User: What chemical problem does this site on a LysR family transcriptional regulator from Pseudomonadota pose for a nanobody?

Model: The surface is largely helical and mixes leucine, valine and alanine with charged and polar side chains. A binder has to cover the greasy parts without leaving polar groups stranded away from water. All structures and binding effects discussed here are calculated, with none measured.

User: The target sequence is: MATDLDDLNDFVAVARARGFREAARTAGTSASRLSDTVRRLEAQLGVRLFNRTTRSVALTQAGQELLARLAP

The starting nanobody is: QVQLQESGGGLVQAGGSLRLSCAASGSISSFNVMGWYRQAPGKEREFVATITSGGSTNYADSVKGRFTISRDNAKNTVYLQMNSLKPEDTAVYYCAVLDLGDARVIPGKKYWGQGTQVTVSS

A model of the two together, with the target as the first chain:
């Protein structure tokens, strides 16, 4: 299974907003849909992309590496 | 705003090669992902390959080692070199672009081409 562009788009939206609720609000979708997309990406890649341990959302090292691979 | 024009499709015998091109016209940021998808008759569209603006590539398992994606950032053009073609590769191939360059515009914008037919005869 290969990475879909919509899933990458959702990942970047969450990373930029630093939160699922804020990303959902600005993107016009639901936080649960974004969370499902991120979980699907994490399963495909075999790694966690975000930490949620402090009620905040931050990129893991793997999440930062994915974002860096997308950037110019 | 952004229009995508695919070219290079056609009819080829198994074992042959084709090179697809897709030129993006209009305003597109340097922070984008370009890619190819395909849809065979009676099947769902499937991922083929992507390339980031920095040159990182990803391929579907079914095409690894046979297909090569590349891009020319100056021309905003993405290419797909398809070698060792099989009848299973027969499909309409679609160019896609995800433009991520404006953080004030969330979500990023996705664009599709109209598709180009690739037919591989046995």
């Amino acid at each position: 299974m290969a990475t879909d562009l919509d899933d990458l788009n959702d990942f970047v939206a969450v990373a930029r907003a630093r939160g699922f609720r804020e990303a959902a609000r600005t993107a016009g979708t639901s936080a649960s849909r974004l969370s499902d997309t991120v979980r699907r990406l994490e399963a495909q890649l075999g790694v966690r992309l975000f930490n949620r341990t402090t009620r905040s959302v931050a990129l893991t090292q793997a999440g930062q590496e994915l974002l860096a691979r997308l950037a110019p | 705003q952004v229009q995508l024009q695919e070219s290079g499709g056609g009819l080829v015998q198994a074992g042959g090669s084709l090179r697809l091109s897709c030129a993006a016209s209009g305003s597109i940021s340097s922070f984008n992902v370009m890619g190819w998808y395909r849809q065979a008759p009676g099947k769902e569209r499937e991922f083929v390959a992507t390339i980031t603006s920095g040159g990182s590539t990803n391929y579907a398992d079914s095409v690894k080692g046979r297909f090569t994606i590349s891009r020319d950032n100056a021309k905003n053009t993405v290419y797909l070199q398809m070698n060792s073609l099989k009848p299973e590769d027969t499909a309409v191939y679609y160019c896609a672009v995800l433009d991520l360059g404006d953080a004030r515009v969330i979500p990023g914008k996705k664009y599709w081409g109209q598709g180009t037919q690739v037919t591989v005869s046995s």

Numbering runs sequentially along each chain, without an antibody scheme. How do they meet?

Model: CDR1 and CDR2 lie against the target's Arg69 to Pro72 stretch, while CDR3 spans helical residues from Leu5 to Ala27. Each design mutates the template, meaning the best nanobody so far.

User: What does Ser30→Asn + Leu100→Phe do?

Model: It is predicted to strengthen binding and becomes the template. In CDR1, Asn30 rests against target Pro72, which serine only grazes. In CDR3, Phe100 trades target Asn9 for Leu8, keeping Val12 and the backbone hydrogen bond to Arg16. Binder Phe31 also reaches Val12. The ring plausibly suits this nonpolar patch, though the pair leaves credit unassigned.

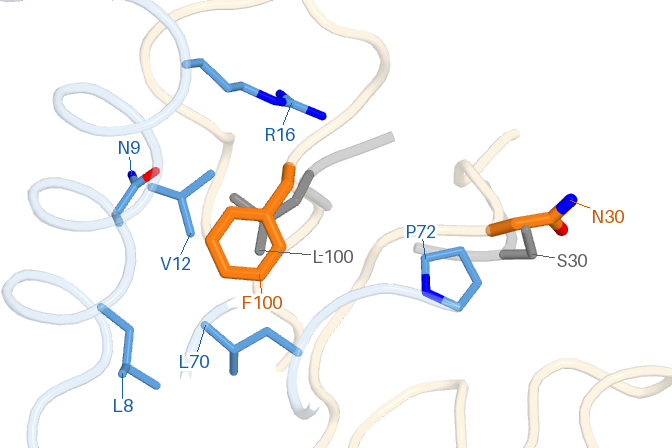
Leu100→Phe and Ser30→Asn near target Leu8, Val12 and Pro72, with old side chains gray, new ones orange and target residues blue. Dashes in these pictures mark polar contacts in a single prediction; the description keeps to bonds found in a majority of the models.

User: And Pro107→Val?

Model: Predicted binding is improved, so valine is carried forward. This CDR3 residue now touches target Thr26 as well as Ala27, and binder Asn58 gains a hydrogen bond to the backbone of target Ala2. A branched aliphatic group may cover these small residues better than proline's ring.

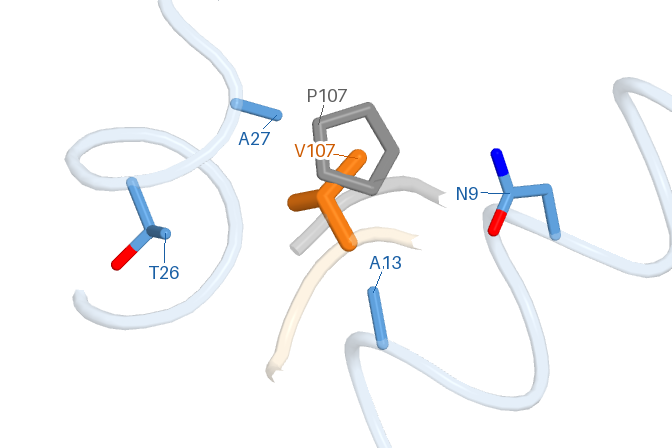
Pro107→Val beside target Thr26 and Ala27.

User: What about Asn30→Ser + Val107→Pro?

Model: This design ranks worse, and the template stands. Both reversions give up contact: Ser30 hardly reaches target Pro72, and Pro107 keeps Ala27 but loses Thr26. Binder Ile106 also leaves target Ala17. Thinner coverage is the likely cost.

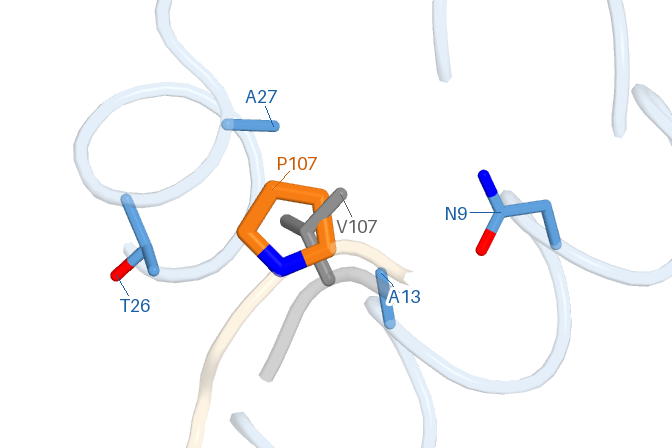
Val107→Pro beside target Thr26 and Ala27.

User: How does Phe31→Glu + Leu98→Arg fare?

Model: It ranks far worse and is dropped, with no reliable placement on the target. In the template, Phe31 of CDR1 lies among target Val12, Arg16, Leu70, Ala71 and Pro72, and Leu98 of CDR3 covers Leu5, Leu8 and Asn9. Charges are probably costly in such largely nonpolar surroundings, but either mutation could be responsible.

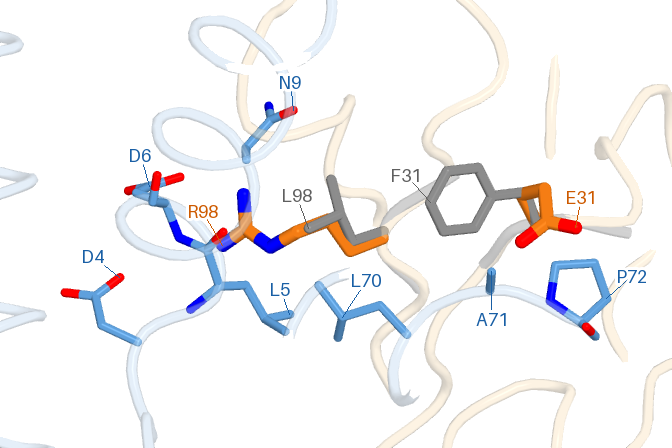
Phe31→Glu and Leu98→Arg, overlaid on the earlier pose, near target Leu5, Asn9, Leu70 and Pro72.

User: And Phe31→Tyr + Phe100→Leu?

Model: Predicted binding is greatly reduced, so both phenylalanines stay. The variant's position is too uncertain to read contacts from. In the template both rings touch target Val12 and Leu70, so adding a hydroxyl to one while shrinking the other may disturb a shared hydrophobic cluster.

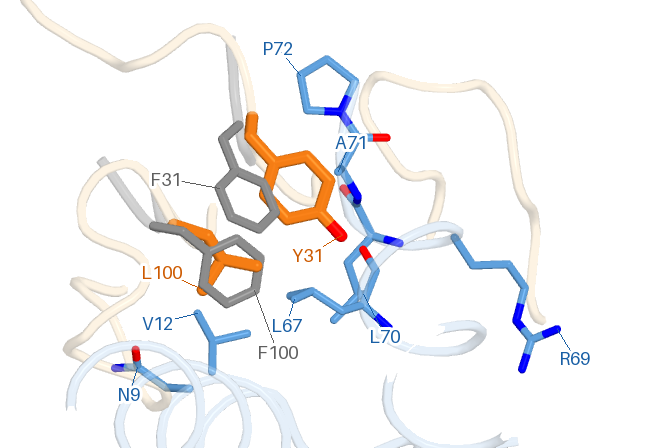
Phe31→Tyr and Phe100→Leu, superimposed on the earlier pose, near target Val12, Leu70 and Pro72.

User: What comes of Thr52→Ala + Ser53→Val + Val107→Leu?

Model: The combination ranks better and becomes the template. In CDR2, Ala52 gives up threonine's hydrogen bond to the target's Arg69 backbone but keeps Leu70, while Val53 settles against Pro72, which serine merely skims. Leu107 exchanges target Thr26 for Asn9 and retains Ala27. Binder Ile106 gains target Ala23, and Phe100 loses Leu8. Better nonpolar fit may outweigh the lost bond, though no single mutation can be credited.

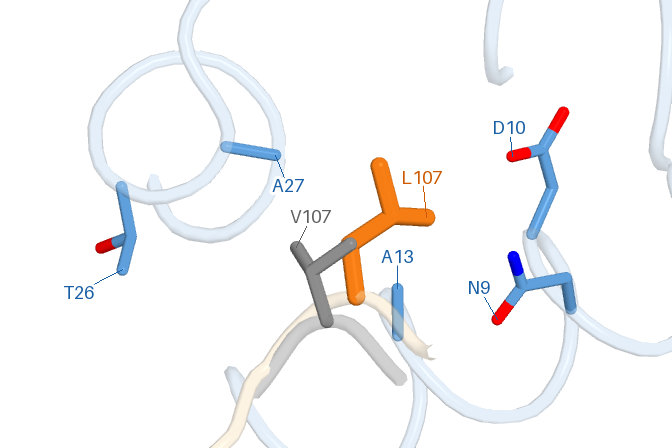
Val107→Leu among target Asn9, Thr26 and Ala27.

User: What does Gly108→His do?

Model: It is predicted to weaken binding sharply and is discarded. Gly108 of CDR3 bonds through its backbone to target Asn9. Histidine hydrogen-bonds to Asn9 and Arg16 and touches Val12 and Ala13, but the interface shifts. Binder Tyr37 swaps its bond to the target's Thr3 backbone for one to Asp4, binder Thr57 loses its bond to target Arg69, and Leu107 leaves Asn9. Despite new contacts, a side chain here seems to disturb the fit.

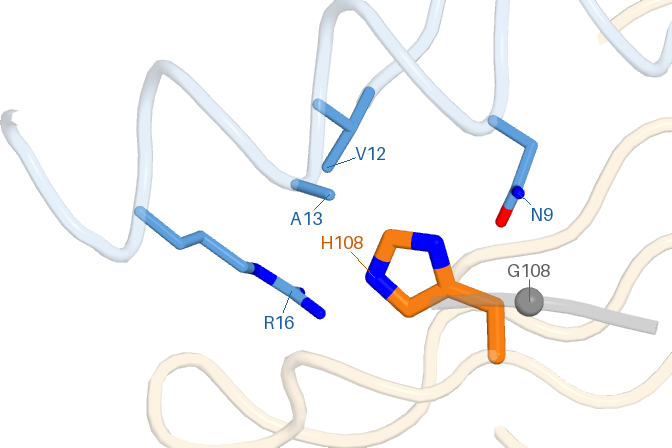
Gly108→His among target Asn9, Val12, Ala13 and Arg16.

User: And Thr50→Ile + Gly108→Tyr?

Model: This ranks far worse, leaving the template in place, and yields no trustworthy complex. Thr50 of CDR2 only brushes target Leu5 in the template. A bulky ring at 108 could crowd the backbone's approach to target Asn9, although isoleucine may contribute too.

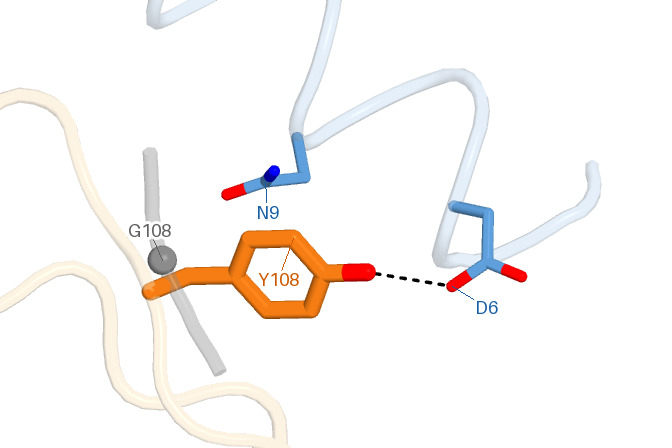
Gly108→Tyr near target Asp6 and Asn9.

User: What about Asn30→Leu?

Model: Predicted binding is much reduced, so asparagine stays. Either residue makes only glancing contact with target Pro72 here. Binder Ser56 and Thr57 both lose hold of target Arg69, but the local contacts do not explain why.

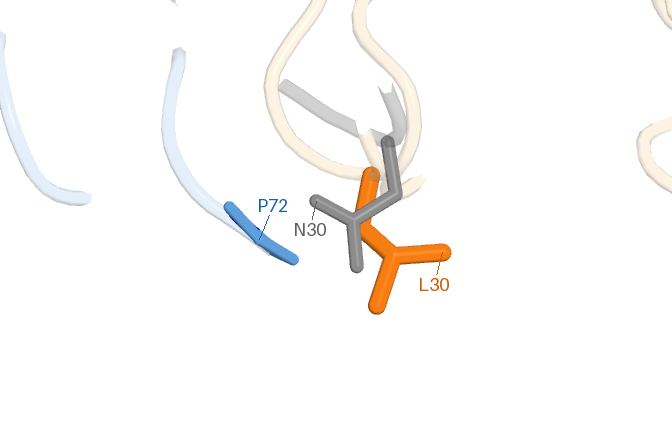
Asn30→Leu beside target Pro72.

User: How does Asp102→Gly + Lys110→Leu fare?

Model: This CDR3 pair is predicted to strengthen binding and forms the new template. Gly102 keeps aspartate's backbone hydrogen bond to target Arg16. Leu110 stays against target Leu5 but gives up lysine's salt bridge to Asp6. Exposed salt bridges often contribute little, and leucine may suit Leu5 better, or glycine may relax the loop. The two effects are not separated.

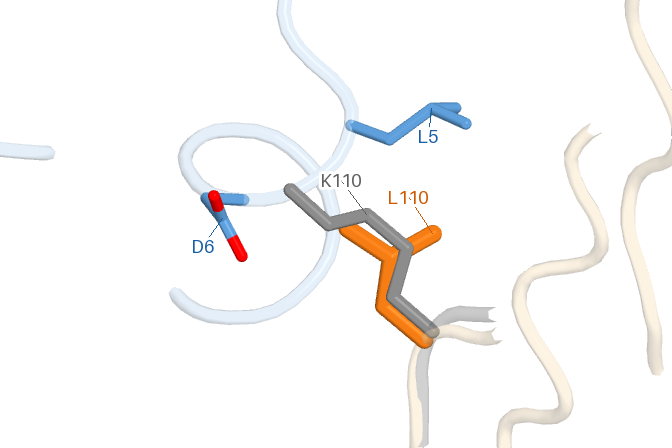
Lys110→Leu beside target Leu5 and Asp6.

User: And Phe31→Glu alone?

Model: It ranks far worse and is set aside, with no dependable binding arrangement. Losing the ring that links target Val12 and Arg16 to Leu70, Ala71 and Pro72 is thus enough by itself. Glutamate could in principle pair with Arg16, but that apparently cannot replace the hydrophobic contact.

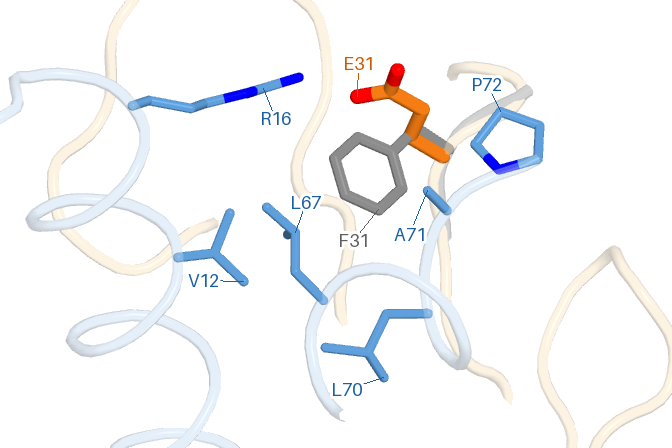
Phe31→Glu, overlaid on the earlier pose, among target Val12, Arg16, Leu70, Ala71 and Pro72.

User: What does Thr50→Asn + Leu107→Ile + Leu110→Tyr do?

Model: Predicted binding is greatly reduced, and none is kept. Asn50 gains a hydrogen bond to the target's Thr3 backbone, and Tyr110 adds bonds to Asp6 and contact with Asn9 while keeping Leu5. However, Ile107 loses target Asn9, binder Asn58 releases Met1 and Ala2, and binder Tyr37 shifts its bonding from Thr3 to Asp4 and Leu5. The new polar contacts may come at the price of rearranging the grip on the target's N-terminus.

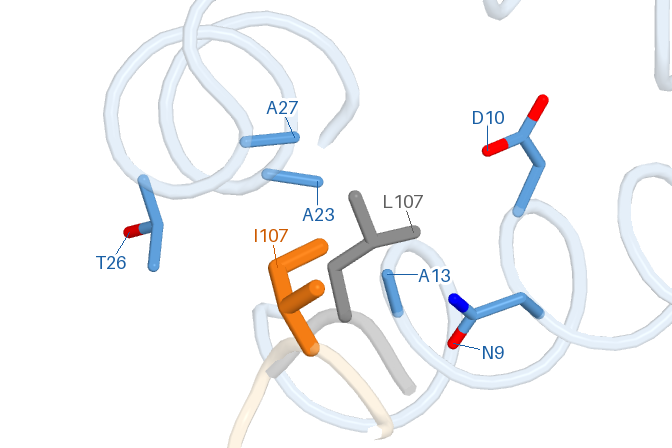
Leu107→Ile near target Asn9, Thr26 and Ala27.

User: And Asn32→Phe + Leu107→Met?

Model: The pair ranks far worse, so the template holds. No convincing docked structure emerges. In the template, Asn32 of CDR1 scarcely meets target Leu70, while Leu107 spans Asn9 and Ala27. A ring at 32 might not fit, or flexible methionine might fill leucine's place poorly; the cause is unresolved.

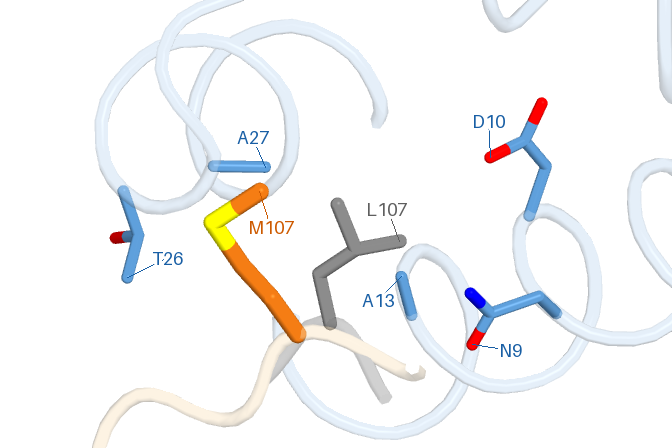
Leu107→Met, superimposed on the earlier pose, near target Asn9 and Ala27.

User: What about Leu107→Ser + Leu110→Arg?

Model: It is predicted to weaken binding and is not adopted. Ser107 retains target Ala27 but loses Asn9. Arg110 keeps target Leu5 and restores the salt bridge to Asp6. That charge pair does not appear to make up for removing the two leucines.

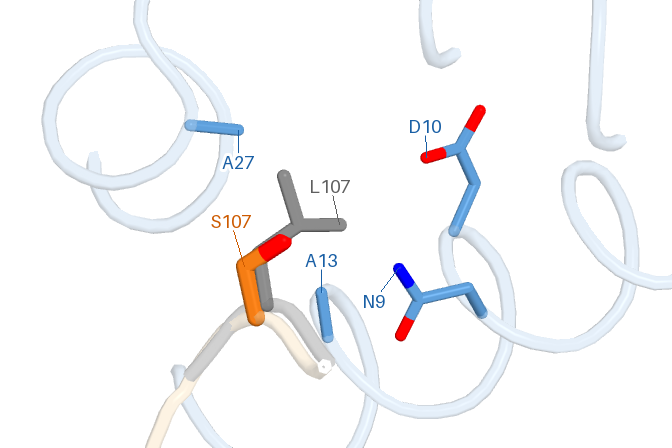
Leu107→Ser near target Asn9 and Ala27.

User: How does Phe100→Leu fare alone?

Model: It ranks worse, so phenylalanine remains. Leucine keeps target Val12 and the backbone bond to Arg16, but trades Leu8 and Leu70 for Asn9. This isolates a benefit of the ring, probably its reach across both target leucines. The setback is milder than with Phe31→Tyr alongside, which casts suspicion on tyrosine, though the templates differ.

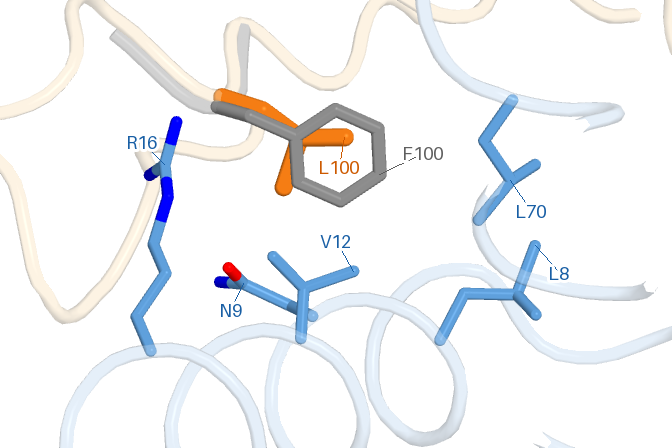
Phe100→Leu among target Leu8, Asn9, Val12, Arg16 and Leu70.

User: And Ala52→Trp + Gly102→Asp + Gly108→Ser?

Model: Predicted binding is sharply reduced, and the design is dropped without a credible bound structure. In the template, Ala52 sits against target Leu70, and the glycines bond through their backbones to target Arg16 and Asn9. Aspartate at 102 is tolerated in earlier templates, so crowding by tryptophan or serine seems likelier.

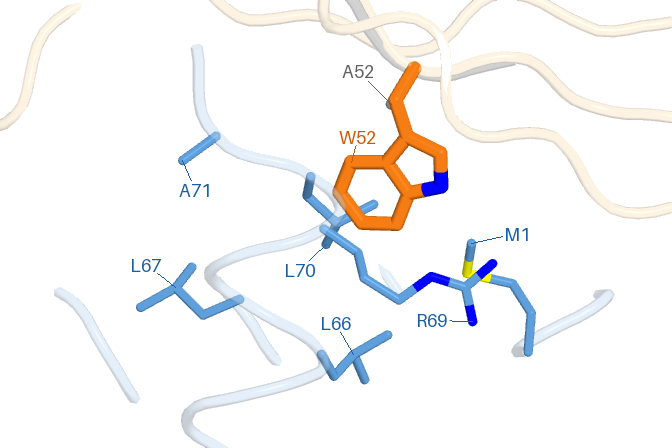
Ala52→Trp, overlaid on the earlier pose, near target Arg69, Leu70 and Ala71.

User: Which design is best overall?

Model: The template carrying Ser30→Asn + Thr52→Ala + Ser53→Val + Leu100→Phe + Asp102→Gly + Pro107→Leu + Lys110→Leu. It ranks far better than the start, and its interface is predicted with confidence.

Its sequence is: QVQLQESGGGLVQAGGSLRLSCAASGSISNFNVMGWYRQAPGKEREFVATIAVGGSTNYADSVKGRFTISRDNAKNTVYLQMNSLKPEDTAVYYCAVLDFGGARVILGKLYWGQGTQVTVSS

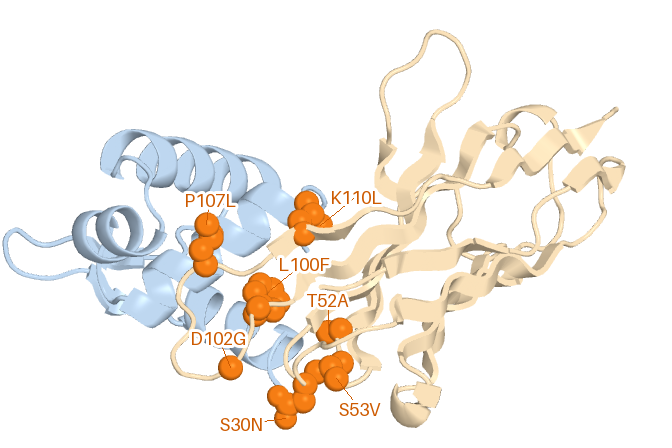
The whole final complex, with the target pale blue, the binder pale orange and side chains that differ from the start as orange spheres.

User: What does this target want from a binder?

Model: The predictions favor nonpolar coverage held in place by backbone hydrogen bonds. Phenylalanines at binder positions 31 and 100 cover the target's Val12 and Leu70 patch. Leucines at 98 and 110 meet target Leu5, Ile106 lies over Ala13, Ala17 and Ala23, and Leu107 spans Asn9 and Ala27. Compact nonpolar residues at 52 and 53 face target Leu70 and Pro72, though their support comes from a combined mutation.

The CDR3 backbone bonds to target Arg16 through residues 100, 101, 102 and 105, and to Asn9 through Gly108. At the edges, binder Tyr37 and Asn58 hold the target's N-terminal backbone, and Ser56 bonds to Arg69.

The predictions argue against glutamate at 31, leucine at 30 or 100, and replacing Gly108. Large rings at 32 or 52 are suspect but appear only in combinations. Extra hydrogen bonds, or a salt bridge to target Asp6, bring no predicted gain in designs that also lose the surrounding fit.